Client: The target is a DUF4440 domain-containing protein from Phyllobacterium: MTDDFKTFIEKRKVVAQAYVNGDAGPLAKIAVKNFAATFFGPMGAVVEGAREVLGRYELDALSFDAGSESDLEIVHMCANGEIGYWAGFQNARLRMKGRAGTIPMRLRVTEIFRKEEGEWRLIHRHADPLFETKSHGTS

The starting nanobody, numbered sequentially along its chain, is: QVQLQESGGGLVQPGGSLRLSCAASGFTIDDYDMRWYRQAPGEEREFVAFIASGGSVTNYADSVKGRFTISRDNGKNTLYLQMNSLKPEDTAVYFCVAHIIGSPPSWGQGTQVTVSS

Modelled complex:
């Protein structure tokens, strides 16, 4: 694992915070544009193609409002040569345009990046909701 | 069975106006964030306008602010786009989009708007 990728993942956290506040601009700068990309979304969506994936991120961000919070909880990460990944969780409290209050959301996330022309670019995101229920002494 | 159908496109001279409609069937638009997108030949689809499910929160692309107005009539299950002061660069196929975050968006088939003298 390289310090370069660890530093980039800190930037990825900031990019995610902007995104849940409705600003997909920073995400667009780290998304691949002209090469293969995929997004497997939390409600079972499959989006293929760099242009299509970026367009979907931009479309989704429109529904978010200011005052949202996001944190990436890294369970593990690794980079080797041109490829890096992290696996873990995204914990968010979302504000949606036109709606009161916040919606808590915890996602199970895997993201894969490829280093291109010295820059880490997001080529794959898999995210789905965590619905884990823990029982103690009652099973 | 879930469908969005746009209408109201056509040929108009610069400075003219059009009103686009998007009728939904197979579902109700009440809980959906609704959007208009457009695509010119050889270009990527671009965002035009957004209206939240609550109906009073809107957002517009900078290129159309002050000229276009998005609205919805949940009783008629219909989304609208009022387009005023049309310019040649507004020429495109216009798409209606219905979306609840986290799910796949539903797209209409589009209606052609042509602004030419």
């Amino acid at each position: 694992m390289t310090d370069d990728f660890k530093t980039f993942i800190e930037k990825r956290k900031v990019v995610a915070q902007a995104y849940v506040n409705g600003d997909a601009g920073p995400l667009a700068k780290i998304a691949v544009k002209n090469f293969a990309a995929t997004f497997f979304g939390p409600m079972g969506a499959v989006v293929e193609g760099a242009r299509e994936v970026l367009g979907r991120y931009e479309l989704d961000a429109l529904s978010f409002d200011a005052g949202s919070e996001s944190d990436l909880e890294i369970v593990h990460m690794c980079a080797n040569g041109e490829i890096g990944y992290w696996a873990g969780f995204q914990n968010a409290r979302l504000r949606m345009k036109g709606r009161a209050g916040t919606i808590p959301m915890r996602l199970r996330v895997t993201e894969i990046f490829r280093k291109e022309e010295g820059e880490w670019r997001l080529i794959h995101r898999h995210a789905d909701p965590l619905f884990e229920t823990k029982s103690h002494g009652t099973s | 069975q879930v469908q969005l159908q746009e209408s109201g496109g056509g040929l108009v001279q610069p400075g003219g106006s059009l009103r686009l409609s998007c009728a939904a069937s197979g579902f109700t638009i009440d809980d959906y964030d609704m959007r208009w997108y457009r695509q010119a030949p050889g270009e990527e689809r671009e965002f035009v306008a957004f209206i939240a499910s609550g109906g009073s929160v809107t957002n517009y692309a900078d290129s159309v602010k002050g000229r276009f107005t998005i609205s919805r009539d949940n009783g008629k299950n219909t989304l609208y786009l009022q387009m005023n002061s049309l310019k040649p660069e507004d020429t495109a196929v216009y798409f209606c989009v219905a979306h609840i975050i986290g799910s796949p968006p539903s797209w209409g088939q589009g209606t052609q708007v042509t602004v030419s003298s």

Consultant: All structures and outcomes here are computed, and none reflects a measured affinity.

Client: Is the Asp33Leu+Gly102Ser mutant worse at binding than our first template, the starting design?

Consultant: Yes, it is predicted to be far worse, with no reliable pose. In the template, Asp33 in CDR1 hydrogen-bonds to the target's Ser63, which a leucine side chain cannot do. Gly102 in CDR3 only grazes the target's Pro42 and Met43. Either edit could be responsible.

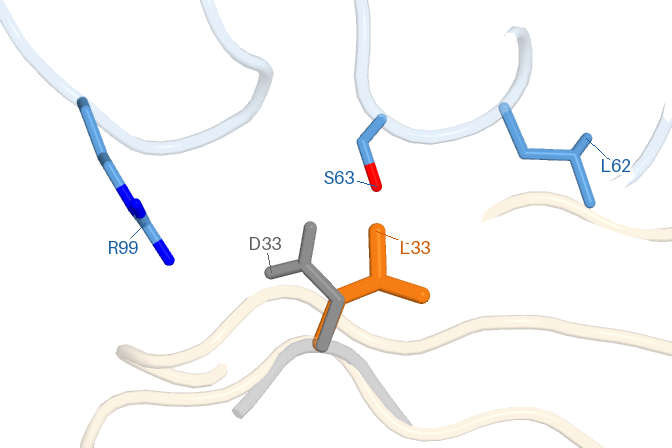
Asp33Leu is overlaid on the template pose near target Leu62, Ser63 and Arg99, with the old side chain gray, the new one orange and target residues blue. These views use one predicted model apiece and draw its polar contacts as dashes; a bond that most other predictions lack is treated as absent in the text.

Client: Where does Phe50Arg stand relative to the template?

Consultant: Far behind in predicted binding. The binder's Phe50, in CDR2, rests against target Leu62, Ser63 and Lys97, whereas the mutant finds no convincing placement. Arginine probably suits this patch poorly because it gives up a hydrophobic ring and brings positive charge near a lysine.

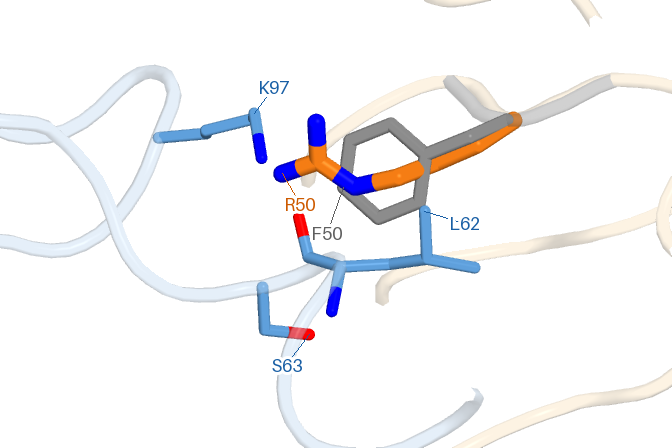
Phe50Arg is overlaid on the template pose beside target Leu62, Ser63 and Lys97.

Client: Would you keep Gly54Ala+Gly102Ser or drop it?

Consultant: Drop it; predicted binding suffers badly and the pose becomes uncertain. The binder's Gly54, in CDR2, just brushes target Gly98, and Gly102 contributes similarly little contact. Glycine allows backbone shapes that other residues resist, so a loop may be disturbed, but this pair cannot tell us which.

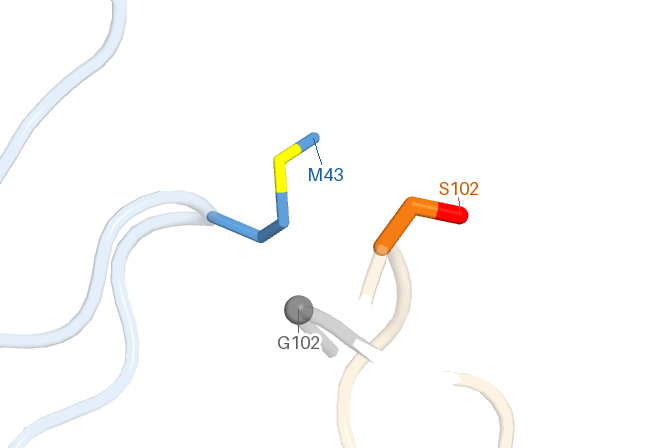
Gly102Ser is shown near target Met43.

Client: Is the Pro104Tyr+Pro105Gln version a better binder than the template?

Consultant: No, it is predicted to be much poorer and cannot be placed with confidence. In the template's CDR3, Pro104 lies against target Ala45, and Pro105 against Arg56 and Leu59. Replacing both rings may loosen the loop as well as spoil those close fits.

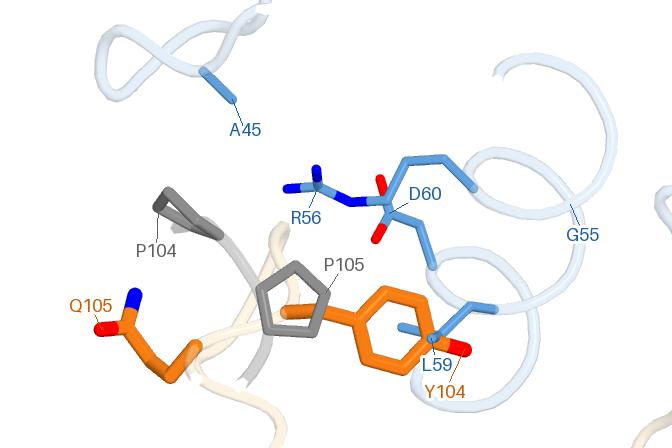
Pro104Tyr+Pro105Gln is overlaid on the template pose near target Ala45, Arg56 and Leu59.

Client: Does Phe50Asp+Val57Asp favour binding or disfavour it?

Consultant: It strongly disfavours it in the prediction, leaving no dependable pose. The binder's Phe50 and Val57, both in CDR2, flank target Lys97, with Val57 also meeting Gly98. Acids might seem natural partners for lysine, but its side chain has a long hydrocarbon stretch, and nonpolar packing there may matter more than charge.

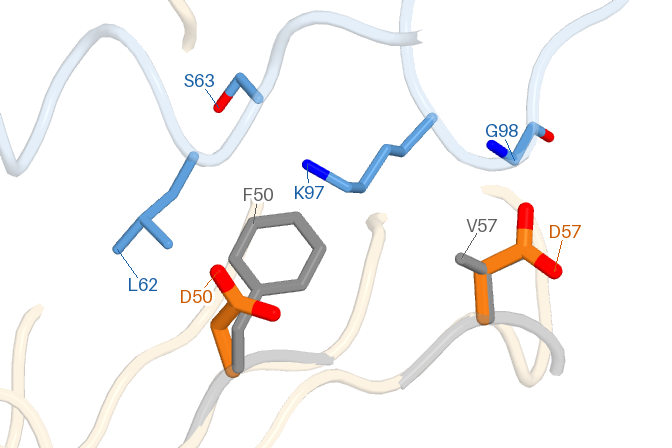
Phe50Asp+Val57Asp is overlaid on the template pose beside target Leu62, Ser63, Lys97 and Gly98.

Client: Does Arg35Lys+Pro104Leu outperform the template?

Consultant: No, it underperforms in the prediction, and its placement is unclear. The binder's Arg35, in CDR1, leans on target Leu59 and hydrogen-bonds to both that residue's backbone and Ser63. Lysine keeps the charge but lacks the branched tip that can bridge them. Pro104's fit against target Ala45 changes too, so the blame cannot be assigned.

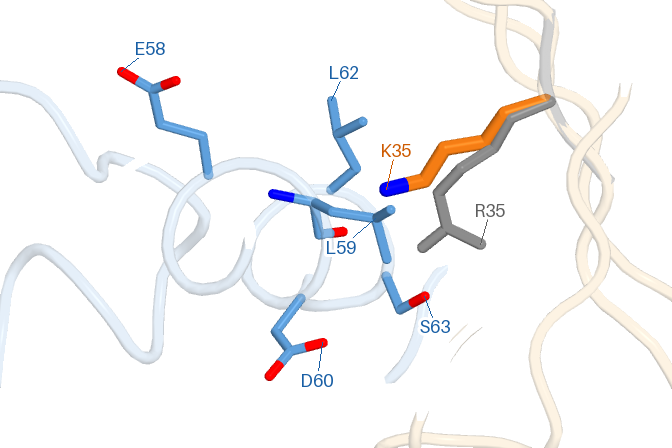
Arg35Lys is overlaid on the template pose near target Leu59, Leu62 and Ser63.

Client: Is Gly102Ser alone worse at binding than the template?

Consultant: Yes, far worse by prediction, again without a trustworthy pose. The glycine's faint contacts with target Pro42 and Met43 do not explain this, though a small polar group may be unwelcome in nonpolar surroundings. Since this edit is damaging by itself, the earlier pairs containing it say little about Asp33Leu or Gly54Ala.

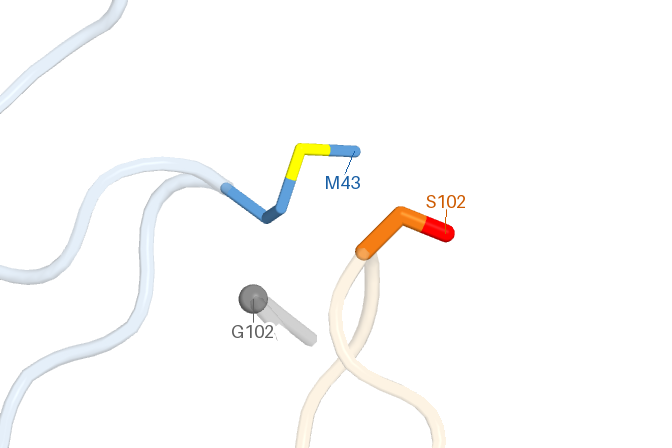
Gly102Ser is overlaid on the template pose beside target Met43.

Client: Where does Ile101Val+Ser103Thr stand against the template?

Consultant: Ahead in predicted binding, so it becomes the template. In CDR3, Ile101 sits against target Asp60, Phe64 and Met96; the shorter valine keeps the last two and trades Asp60 for Ser63. Ser103 has a backbone hydrogen bond to target Arg56, while threonine only skims Arg56 and Met43. These contacts do not clearly explain the gain, and neither edit can take sole credit.

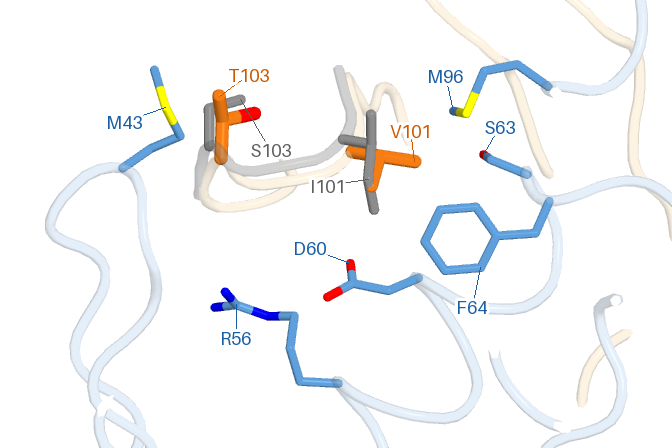
Ile101Val+Ser103Thr is shown with target Met43, Arg56, Asp60, Ser63, Phe64 and Met96.

Client: Would you keep Asn59Gly or drop it?

Consultant: Drop it; predicted binding falls sharply, and no clear pose emerges. The binder's Asn59, in CDR2, makes only glancing contact with target Leu62, too little to account for the loss. Glycine might make this stretch of the nanobody too flexible.

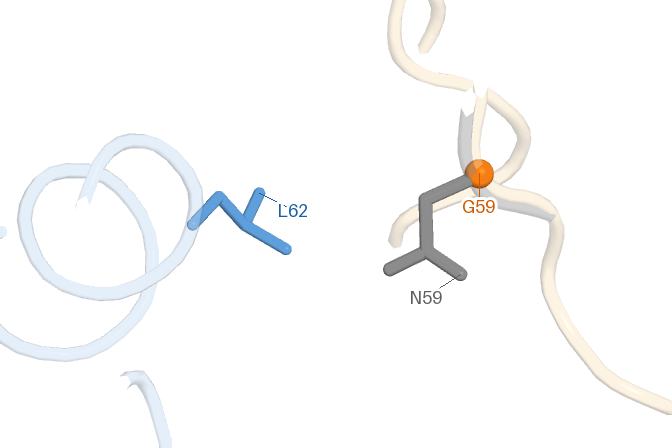
Asn59Gly is overlaid on the template pose near target Leu62.

Client: Is Asp33Asn+Ala52Asn a better binder than the template?

Consultant: No, it is expected to be far poorer, and its pose is unresolved. Asparagine at binder position 33 could in principle still hydrogen-bond to target Ser63, but it lacks aspartate's charge. In CDR2, Ala52 fits against target Lys97, where a larger polar group might crowd. The two effects cannot be separated here.

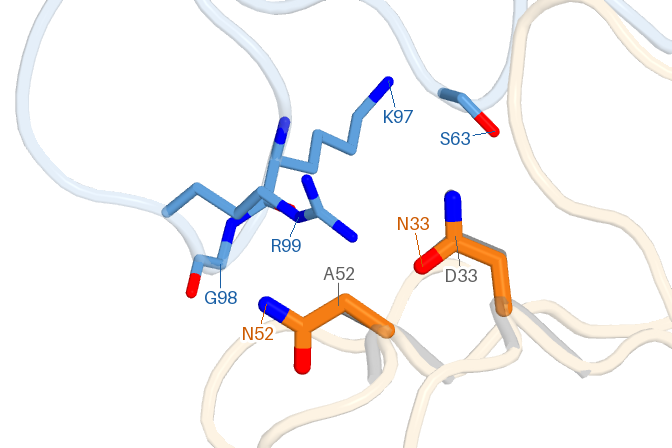
Asp33Asn+Ala52Asn is overlaid on the template pose near target Ser63, Lys97, Gly98 and Arg99.

Client: Does Gly102Phe favour binding or disfavour it?

Consultant: It favours predicted binding, and this mutant is the new template. Where glycine only grazes target Met43, the ring nestles among Pro42, Met43, Phe64, Leu94 and Met105. Its backbone hydrogen-bonds to target Asp60, which the binder's Val101 now touches too. Phenylalanine appears to fill a hydrophobic pocket that glycine leaves empty and serine is ill suited to.

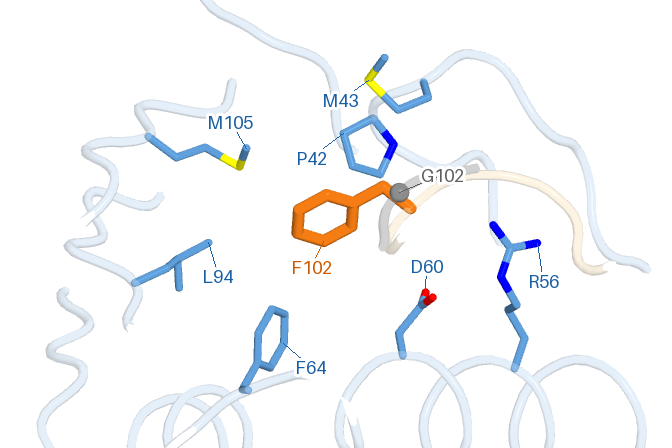
Gly102Phe is shown among target Pro42, Met43, Asp60, Phe64, Leu94 and Met105.

Client: Does Phe50Ile+Val57Ile outperform the template?

Consultant: No, the prediction puts it far below. Ile50 meets only target Gly98, giving up Leu62, Ser63 and Lys97, and Ile57 has no lasting contact. The binder also loses Phe102's hydrogen bond to target Asp60 and Pro105's contact with Arg56. The whole nanobody seems to shift, suggesting that CDR2 needs the right shape as well as nonpolar character.

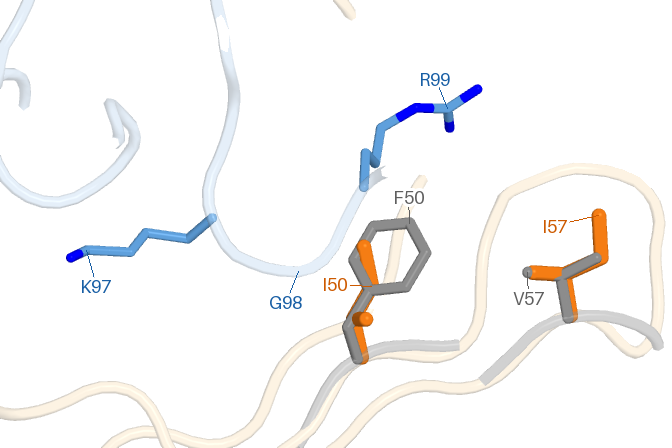
Phe50Ile+Val57Ile is shown near target Lys97, Gly98 and Arg99, with the old binder laid onto the new pose.

Client: Is Val57Tyr+His99Arg worse at binding than the template?

Consultant: Yes, much worse as modelled, with no credible pose. The binder's His99, in CDR3, lies against target Leu59 and Asp60 and hydrogen-bonds to the latter. Arginine could complement that acid but may be too long. Tyrosine could equally overcrowd Val57's place beside target Lys97 and Gly98.

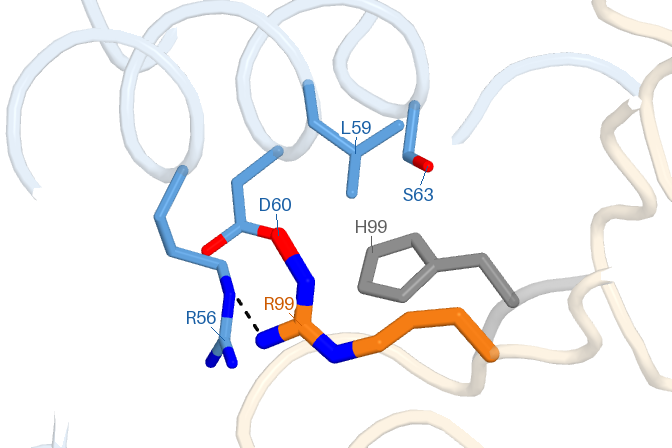
His99Arg is shown near target Arg56, Leu59, Asp60 and Ser63.

Client: Where does Asp33Thr stand relative to the template?

Consultant: Well behind, with a large predicted loss. The binder's threonine hardly reaches target Ser63, and aspartate's hydrogen bond disappears. This single edit suggests that the carboxylate's reach or charge matters, which is consistent with the earlier leucine and asparagine mutants.

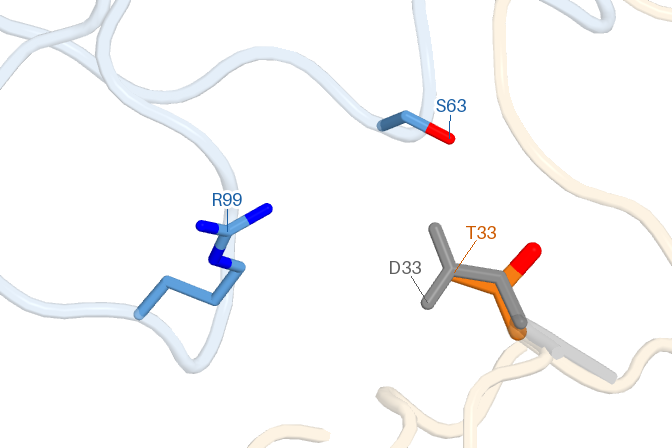
Asp33Thr is shown near target Ser63 and Arg99.

Client: Would you keep Arg35Val+Pro105Ile or drop it?

Consultant: Drop it; predicted binding is far weaker and the placement doubtful. The binder's Arg35 now rests on target Leu62 as well as Leu59, and valine's side chain can supply neither its reach nor its hydrogen bonds. Isoleucine also replaces the proline lying against target Arg56 and Leu59, so both edits are suspects.

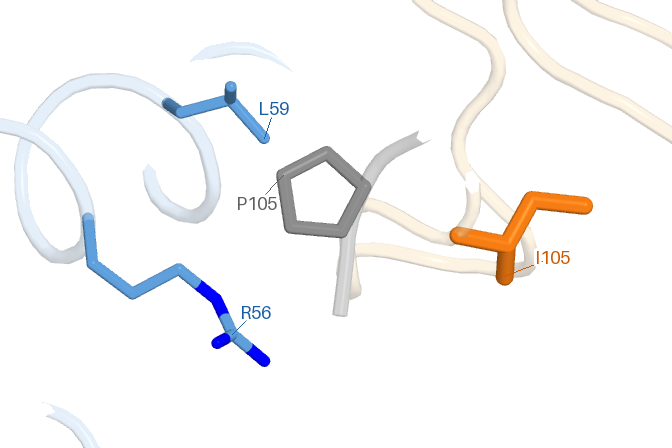
Pro105Ile is overlaid on the template pose beside target Arg56 and Leu59.

Client: Is Thr103His+Pro105Ala a better binder than the template?

Consultant: No, it is predicted to be poorer. His103 keeps the contact that Thr103 now has with target Met43 and adds a backbone hydrogen bond to Arg56, while the binder's Asp31 gains one to target Arg99. But Ala105 loses target Arg56 and scarcely meets Leu59. Losing proline's packing or rigidity may outweigh the new bonds, although the edits are not tested separately.

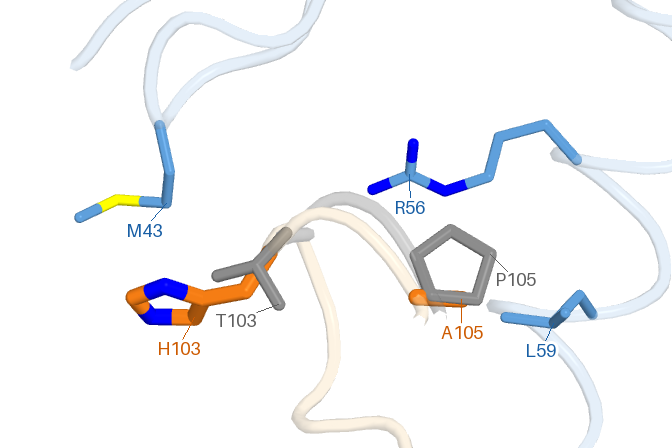
Thr103His+Pro105Ala is shown with target Met43, Arg56 and Leu59.

Client: Does Phe102Val favour binding or disfavour it?

Consultant: It heavily disfavours predicted binding, and the pose is no longer reliable. Valine is probably too short to span the target pocket from Pro42 and Met43 to Phe64, Leu94 and Met105. As with serine, a small side chain here may constrain the loop without filling that space.

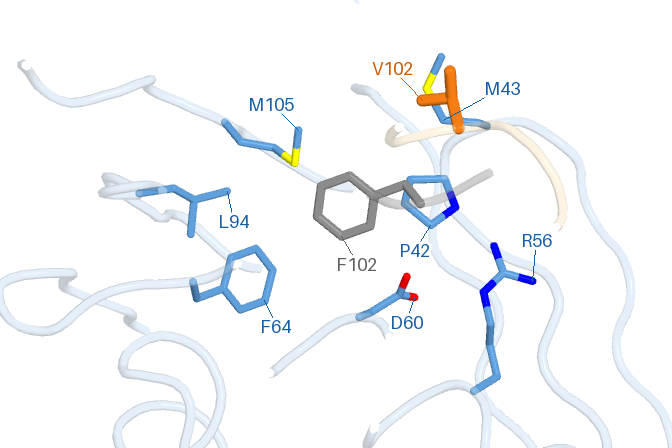
Phe102Val is overlaid on the template pose among target Pro42, Met43, Phe64, Leu94 and Met105.

Client: Which design is best overall?

Consultant: The one carrying Ile101Val+Gly102Phe+Ser103Thr. It is predicted to bind far better than the start, with moderate confidence in its interface. Its sequence is: QVQLQESGGGLVQPGGSLRLSCAASGFTIDDYDMRWYRQAPGEEREFVAFIASGGSVTNYADSVKGRFTISRDNGKNTLYLQMNSLKPEDTAVYFCVAHIVFTPPSWGQGTQVTVSS

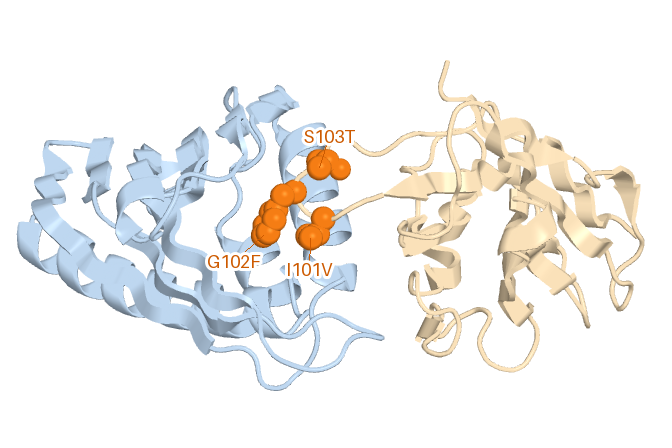
The final complex has the target in pale blue, the binder in pale orange and the changed side chains as orange spheres.

Client: What does this target want from a binder?

Consultant: The predictions favour a large aromatic residue at binder position 102, filling the target's hydrophobic pocket around Met43 and Phe64. Beside it they favour Val101 and Thr103 as a pair, followed by the prolines at 104 and 105.

Along the target's helical stretch from Leu59 to Ser63, they favour the binder's Asp33, Arg35 and His99 for hydrogen bonds, with Phe50 covering target Leu62 and Lys97. Compact, nonpolar Ala52 and Val57 complete the fit around that lysine. Support is clearest for Asp33, Phe50 and Phe102, each of which is changed alone. The binder's Glu44 salt bridge to target Arg51, Phe47 contact with Leu62 and Ser53 hydrogen bond to Arg99 persist but are untested.

The predictions argue against serine or valine at binder position 102, charge at 50, threonine at 33 and glycine at 59. Even a position with little contact deserves care, since it can be sensitive to change or lie beside an unfilled pocket.